Engineer: The target is a Nudix hydrolase domain-containing protein from the Parcubacteria group.

Target sequence: MLTMKMLQQYIERRFYRYLLPVARLYWFLLRPLRQGARCLIVAQGCVLLIQNTYQRQGVWDLPGGRMDKDESPEAAAIREVREEVGLVVTAATRLGEWYTERDYKRDTIHFYLAELPHMLPVTIDPMEIAVAAWYPLTELPGLLDAAAHKALELYAAAERSIPA

Starting minibinder sequence: MRRRYSSYPIPPRSFDEALEVLRELKRRLPGVPFRIETRAGGPPRIGFLSSNPAESIDVVEEVLREIRR

Backbone model:
């Protein structure tokens, strides 16, 4: 009567106790390299920003995500834009990259710029995106994700390099 | 001082109407930032960043009435 449930609980406790340290050691020793792409979409002096459905309430970010196996950063940026906000961009210009390390993971984020002649309606993927908005570049939201902030810095720097 | 976008509760009929409204709002309220937001399952809405939301809402209503004539 007592044996199976108690044995299962015992195995689960010991499994968790030993497996978790092994997983942490794995991340520390291997420090896996992760790659993603984000796309800064600009039209008529506005940028397209998004909020996720389930993280960090009120934080604005750029469309984007992880690169698939054997996918170029440009292809990933274009694909994620189509999947998340329903926009089809045919080309994106490399804006830069940002390497970070946190929690033993090495992250490289590739930033791309898509300049559109005019703002377009978006079709949100409701599984991932709660809100999308065209924000004026002159009055960005106060709470930006670090990657979005970095991409906008790179964009502003590129604009300053253009002759008047 | 924290500035927060307010949304006008009655959505434009289409994205093209939203753009037309935005163009006129920028002309009438040049010091007020505007945005066009879309929520999952909903139509586009006009957002604005104003220290006096009631005044901005009145202008939005007037513009919508004029465009829809």
């Amino acid at each position: 009567m007592l044996t199976m449930k108690m044995l299962q609980q015992y195995i689960e406790r010991r499994f968790y106790r030993y497996l978790l340290p092994v997983a942490r050691l794995y991340w520390f020793l291997l420090r896996p390299l992760r790659q993603g792409a984000r796309c800064l979409i600009v039209a008529q002096g506005c940028v397209l920003l998004i909020q996720n459905t389930y993280q960090r309430q009120g934080v604005w970010d750029l469309p984007g995500g992880r690169m698939d196996k054997d996918e170029s950063p440009e292809a990933a940026a274009i694909r994620e834009v189509r999947e998340e906000v329903g926009l089809v961009v045919t080309a994106a210009t490399r804006l830069g990259e940002w390497y970070t390390e946190r929690d033993y993971k090495r992250d490289t984020i590739h930033f791309y710029l898509a300049e559109l002649p005019h703002m377009l309606p978006v079709t949100i993927d409701p599984m991932e995106i709660a809100v999308a908005a065209w924000y004026p570049l002159t009055e960005l939201p106060g709470l930006l994700d670090a990657a979005a902030h970095k991409a906008l810095e790179l964009y502003a720097a590129a604009e300053r390099s253009i002759p008047a | 001082m924290r500035r927060r976008y307010s949304s006008y509760p009655i959505p434009p009929r289409s994205f093209d109407e939203a753009l037309e409204v935005l163009r006129e709002l920028k002309r009438r309220l040049p010091g007020v930032p505007f945005r066009i937001e879309t929520r999952a399952g909903g139509p586009p809405r006009i957002g604005f960043l104003s220290s006096n939301p009631a005044e901005s809402i009145d202008v939005v209503e007037e513009v919508l009435r004029e465009i829809r004539r």

All structures here come from a model, and the effects on binding are predicted from those interfaces, not measured.

What does Thr38→Ile, in the binder's second strand, do?

Analyst: Predicted affinity decreases. Thr38 rests against target Val122 and makes a backbone hydrogen bond with target Ala132. Isoleucine could in principle do both, but the mutant has no reliable placement on the target, so contacts cannot explain the loss.

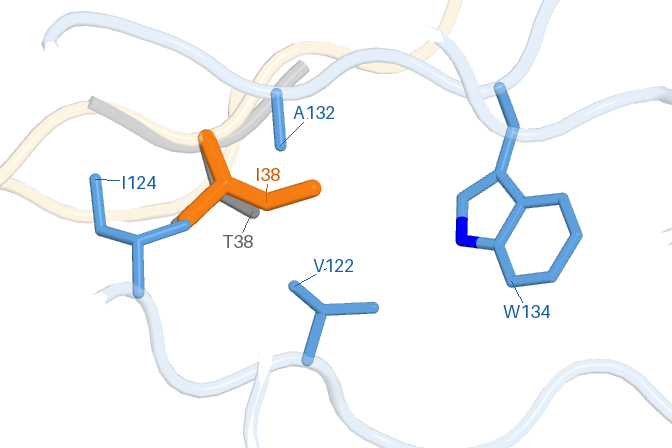
Thr38→Ile, with the old side chain gray, the new one orange, and target Val122, Ile124, Ala132 and Trp134 blue. These views use one predicted model apiece and draw its polar contacts as dashes; a bond that most other predictions lack is treated as absent in the text.

Engineer: And Phe15→Val, in the first helix?

Analyst: It comes out far behind the starting design in the prediction. The Phe15 ring lies against a hydrophobic patch formed by target Met119, Leu120, Pro121 and Trp134. Valine is probably too short to span it, and the model finds no convincing bound arrangement.

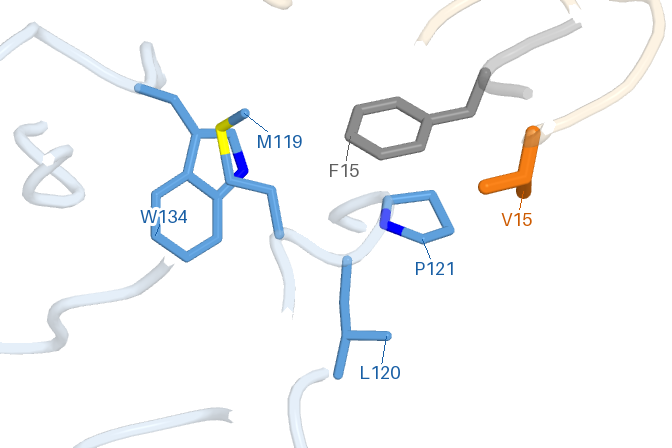
Phe15→Val laid onto the earlier pose, with target Met119, Leu120, Pro121 and Trp134.

Engineer: What about Phe15→Leu?

Analyst: This mutant is also much less likely to bind, by the model, and its position is uncertain. Leucine is hydrophobic and longer than valine, so the patch seems to need more than greasiness, perhaps the broad, flat face of a ring.

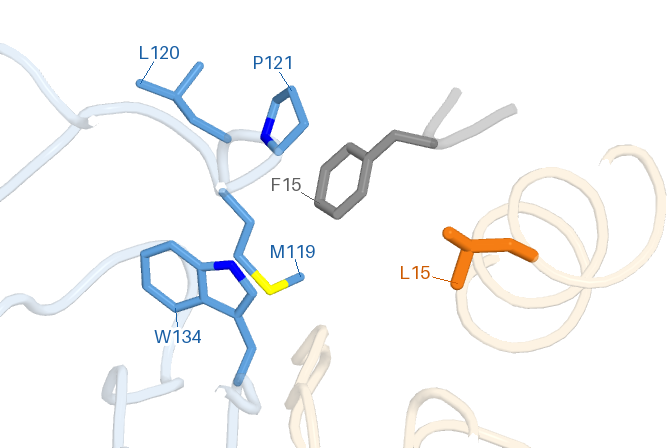
Phe15→Leu laid onto the earlier pose, beside target Met119, Leu120, Pro121 and Trp134.

Engineer: How does Phe15→Tyr/Glu37→Pro fare?

Analyst: Predicted affinity falls sharply, with no dependable pose. Tyrosine keeps the ring but brings a hydroxyl to the hydrophobic patch. Glu37 only grazes target Val131, Ala132 and Ala133, but proline there could distort the binder strand that pairs with the target. Either edit could be responsible.

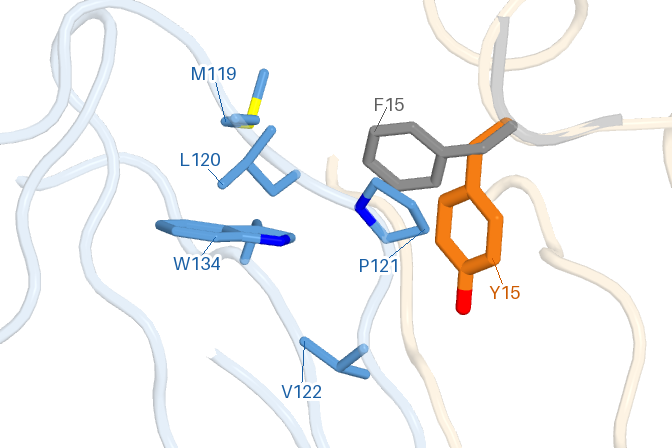
Phe15→Tyr laid onto the earlier pose, with target Met119, Leu120, Pro121, Val122 and Trp134.

Engineer: What happens with Arg23→Glu/Pro33→Ser/Thr38→Ile?

Analyst: It comes out behind in the prediction and cannot be placed with confidence. Arg23, in the first helix, has no stable target contact to lose, while Pro33, in a loop, leans on target Glu139. Thr38→Ile is unfavorable by itself in this design, so the other edits are hard to judge.

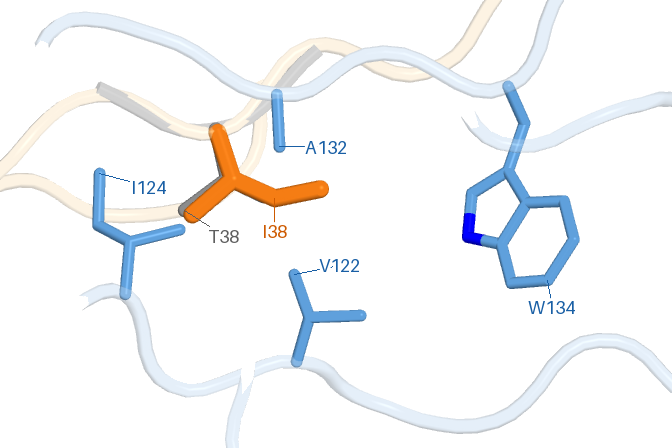
Thr38→Ile near target Val122, Ile124, Ala132 and Trp134.

Engineer: And Phe15→Ile/Phe34→Asp?

Analyst: Binding is far less likely, by the model, and no clear pose emerges. Isoleucine removes the ring from the hydrophobic patch. Phe34 only brushes target Trp134 and Pro136, but aspartate puts a charge into the second strand, where the ring may support the binder's fold. Their effects cannot be separated.

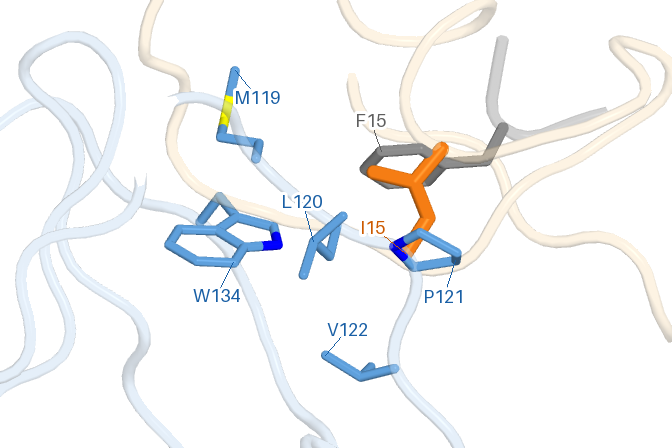
Phe15→Ile laid onto the earlier pose, among target Met119, Leu120, Pro121, Val122 and Trp134.

Engineer: What does Val60→Thr, in the second helix, do?

Analyst: Predicted affinity increases greatly, making this the best design so far and the base for the next edits. Neither valine nor the similarly shaped, more polar threonine holds a contact with the target. Elsewhere, binder Glu37 now settles against target Val131. That hardly explains so large a gain; an indirect effect on the binder's fold is possible.

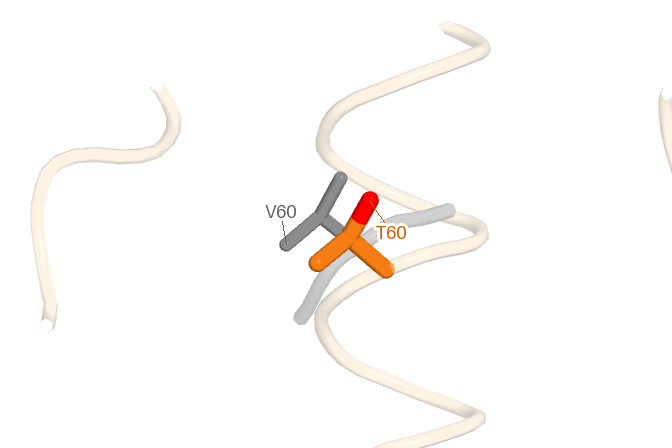
Val60→Thr, with no target residue close enough to be drawn.

Engineer: How about Lys26→Arg/Thr38→Ile on that design?

Analyst: The pair comes out ahead in the prediction, and both edits are carried forward. In the first helix, Lys26 scarcely reaches target Gln44, whereas arginine, with its longer reach, hydrogen-bonds to that residue's backbone. Ile38 keeps the contact with target Val122 and the backbone bond to Ala132, but lacks the contact with target Ile124 that Thr38 has in the preceding design. Arginine is a plausible source of the gain, though isoleucine may behave differently now that Thr60 is present.

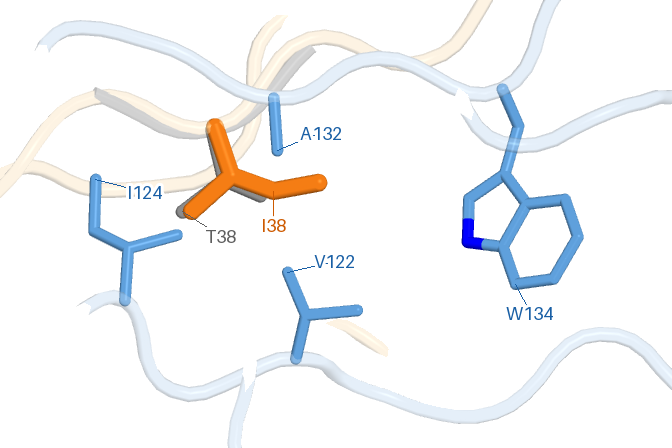
Thr38→Ile with target Val122, Ile124, Ala132 and Trp134.

Engineer: What comes of Tyr5→Arg/Phe34→Met/Glu37→Gln, all in the strands?

Analyst: A large decrease in predicted affinity. In the best design so far, Tyr5 lies against target Tyr135 and Pro136 and bonds to the backbone of Glu139; arginine keeps none of this. Met34 stays as peripheral as Phe34, and Gln37 touches target Ala133 as well as Val131. Binder Pro12 and Leu49 gain contacts, but Arg26 loses target Gln44 and Arg39 loses target Val131. The interface appears to shift, and no single edit can be blamed.

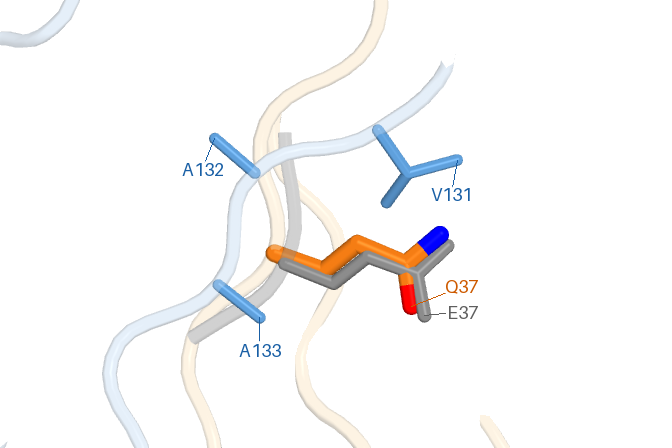
Glu37→Gln beside target Val131, Ala132 and Ala133.

Engineer: And Arg35→His, in the second strand?

Analyst: It falls behind in the prediction. Like arginine, histidine both presses against target Tyr135 and hydrogen-bonds to it. However, binder Tyr5 no longer rests on target Tyr135 and Pro136, so the cost may be indirect.

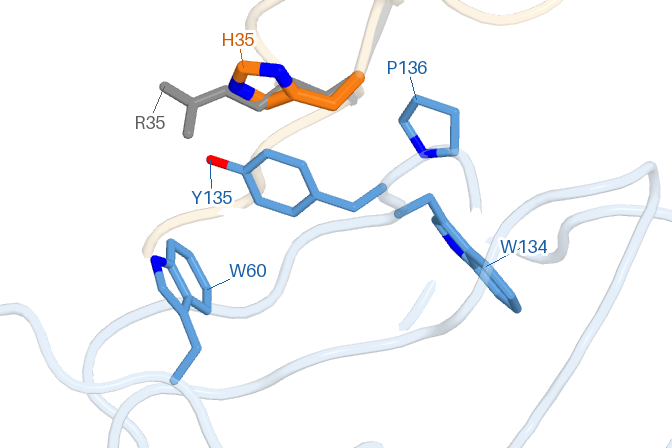
Arg35→His with target Trp60, Trp134, Tyr135 and Pro136.

Engineer: What about Leu19→Val/Arg23→Phe/Arg35→His?

Analyst: This mutant is more likely to bind, by the model, and becomes the best design so far. Val19 retains leucine's contact with target Met119. Phe23 covers target Gln44 and Met119, where arginine had no lasting contact, and His35 still engages target Tyr135. Binder Tyr5 lets go of the target, while Arg26 now touches target Pro136, hydrogen-bonds to Thr138 and forms a salt bridge with Glu139.

Since Arg35→His alone is unfavorable, the two edits in the first helix probably supply the gain, perhaps by extending the hydrophobic surface around target Met119. Neither is isolated, and all three may cooperate.

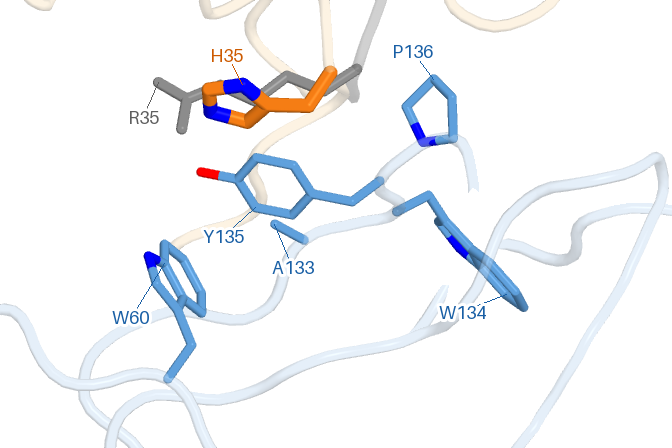
Arg35→His among target Trp60, Ala133, Trp134, Tyr135 and Pro136.

Engineer: With those three in place, what does Pro33→Asp do?

Analyst: Predicted affinity decreases. Proline sits against target Glu139, whereas aspartate meets target Tyr135 instead. Glu139 also loses its salt bridge with binder Arg26 and its hydrogen bond with the backbone of binder Phe34. A more flexible, negatively charged loop probably suits this acidic part of the target poorly.

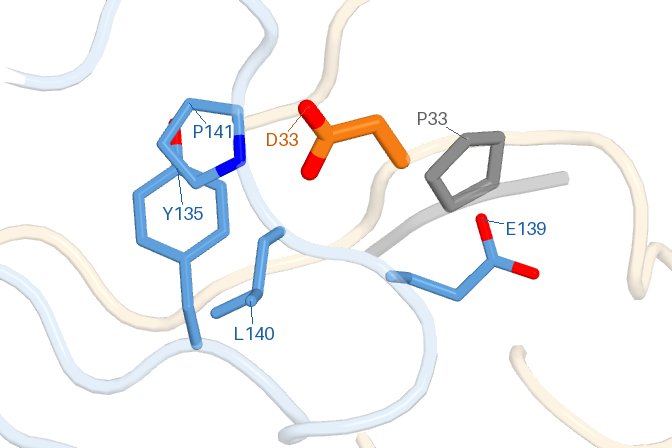
Pro33→Asp with target Tyr135, Glu139, Leu140 and Pro141.

Engineer: And Glu55→Tyr, in the second helix?

Analyst: By the model, it is less likely to bind. Neither side chain has a steady hold on the target, yet the same two links from binder Arg26 and Phe34 to target Glu139 disappear. The contacts do not show how the edit causes that.

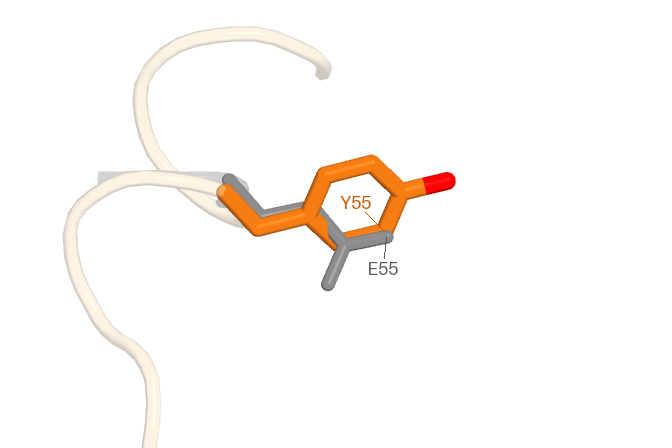
Glu55→Tyr, with no target residue near enough to show.

Engineer: How does Pro33→Asp/Ile57→Arg compare?

Analyst: It comes out far behind in the prediction. Asp33 stays against target Glu139, bringing two negative charges together, and binder Arg26 and Phe34 again lose their links to it. Position 57, in the second helix, makes no stable target contact before or after, though replacing a hydrophobic residue with a charged one might disturb the fold.

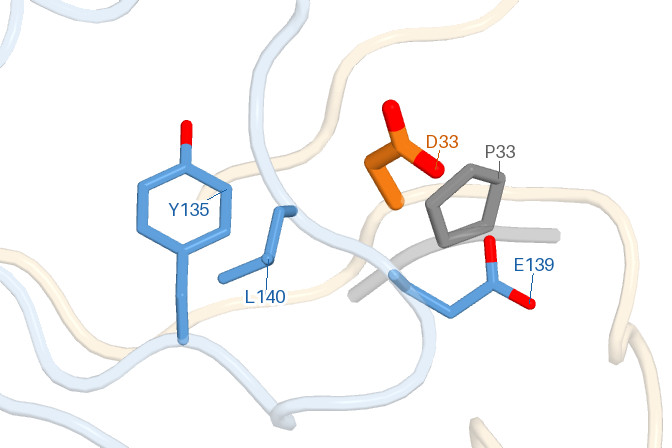
Pro33→Asp near target Tyr135, Glu139 and Leu140.

Engineer: What about Tyr5→Lys/Pro33→Asp/Arg68→Ala?

Analyst: Predicted affinity drops steeply. Binder positions 5 and 68 do not engage the target in either design. Asp33 gains a contact with target Pro136 and a hydrogen bond to Thr138, but again crowds the like-charged Glu139. Binder Arg26 loses its bonds to Thr138 and Glu139, and Phe34 loses its backbone bond. Aspartate plausibly disrupts this polar network, although the other edits may contribute.

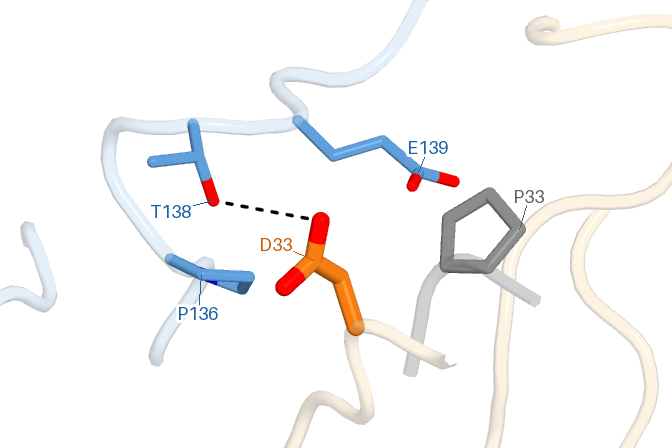
Pro33→Asp beside target Pro136, Thr138 and Glu139.

Engineer: And Ile67→Leu, in the second helix?

Analyst: Predicted affinity is essentially unchanged, and the edit is not kept. Neither of these similar side chains engages the target. The salt bridge between binder Arg26 and target Glu139 disappears here too, which suggests that its loss alone does not explain the earlier declines.

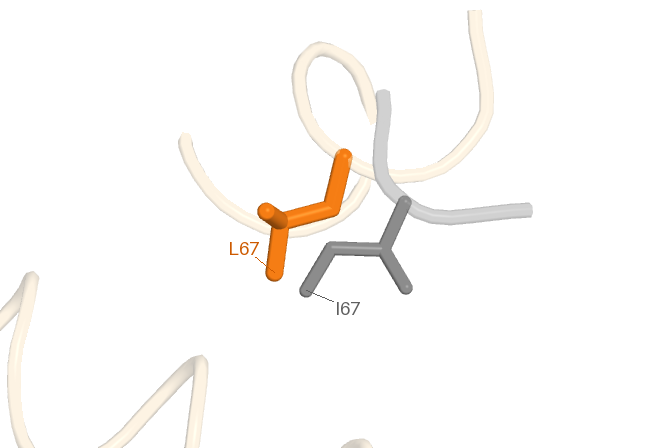
Ile67→Leu, with no target residue within drawing range.

Engineer: What does Phe23→Leu/His35→Gln/Ala40→Trp do?

Analyst: It makes binding much less likely, by the model, leaving no trustworthy pose. Leucine removes the ring over target Gln44 and Met119, and glutamine replaces the ring against target Tyr135. Ala40, in a loop, fits against target Ile124 and Pro126, where tryptophan may be too bulky. Any of the three could matter.

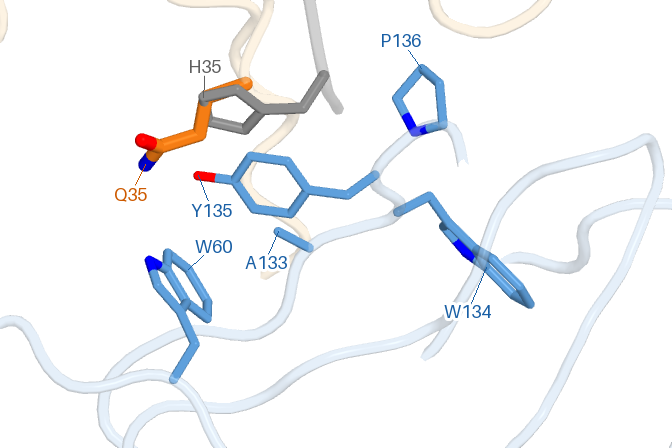
His35→Gln laid onto the earlier pose, with target Trp60, Ala133, Trp134, Tyr135 and Pro136.

Engineer: Which design is best overall?

Analyst: The one carrying Leu19→Val/Arg23→Phe/Lys26→Arg/Arg35→His/Thr38→Ile/Val60→Thr. It comes out far ahead of the start in the prediction, and its interface is modelled with confidence.

Final sequence: MRRRYSSYPIPPRSFDEAVEVLFELRRRLPGVPFHIEIRAGGPPRIGFLSSNPAESIDVTEEVLREIRR

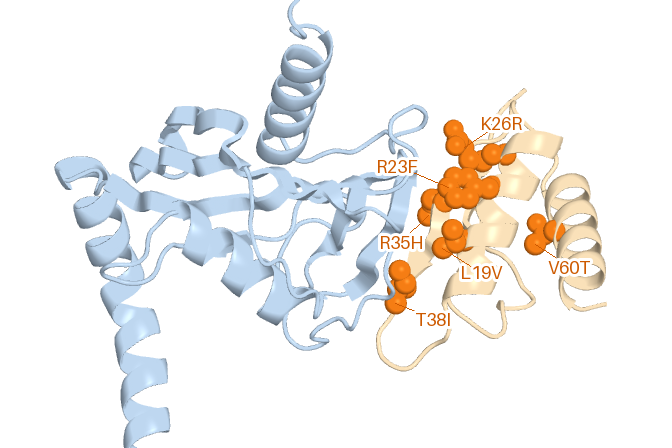
The whole final complex, with the target pale blue, the binder pale orange, and side chains that differ from the start as orange spheres.

Engineer: So what does this target want from a binder?

Analyst: The predictions favor a paired strand with a hydrophobic helix face beside it. Binder Ile36 and Ile38 make backbone hydrogen bonds with target Trp134 and Ala132. Around them, His35 engages target Tyr135, as arginine also can, Glu37 and Arg39 lie against target Val131, and the small Ala40 meets target Ile124 and Pro126.

On the helix, they favor phenylalanine at 15 for the patch around target Met119 and Trp134, supported by hydrophobic Val19 and Phe23. Near target Thr138 and Glu139, they favor a positive hydrogen-bond donor such as Arg26, with proline at 33 and the Phe34 backbone within bonding reach. Threonine at 60 is strongly preferred to valine, for reasons the contacts leave unclear.

They argue against smaller aliphatic side chains at 15 and aspartate at 33. Proline in the pairing strand and bulk at 40 are also suspect, though those appear only alongside other edits.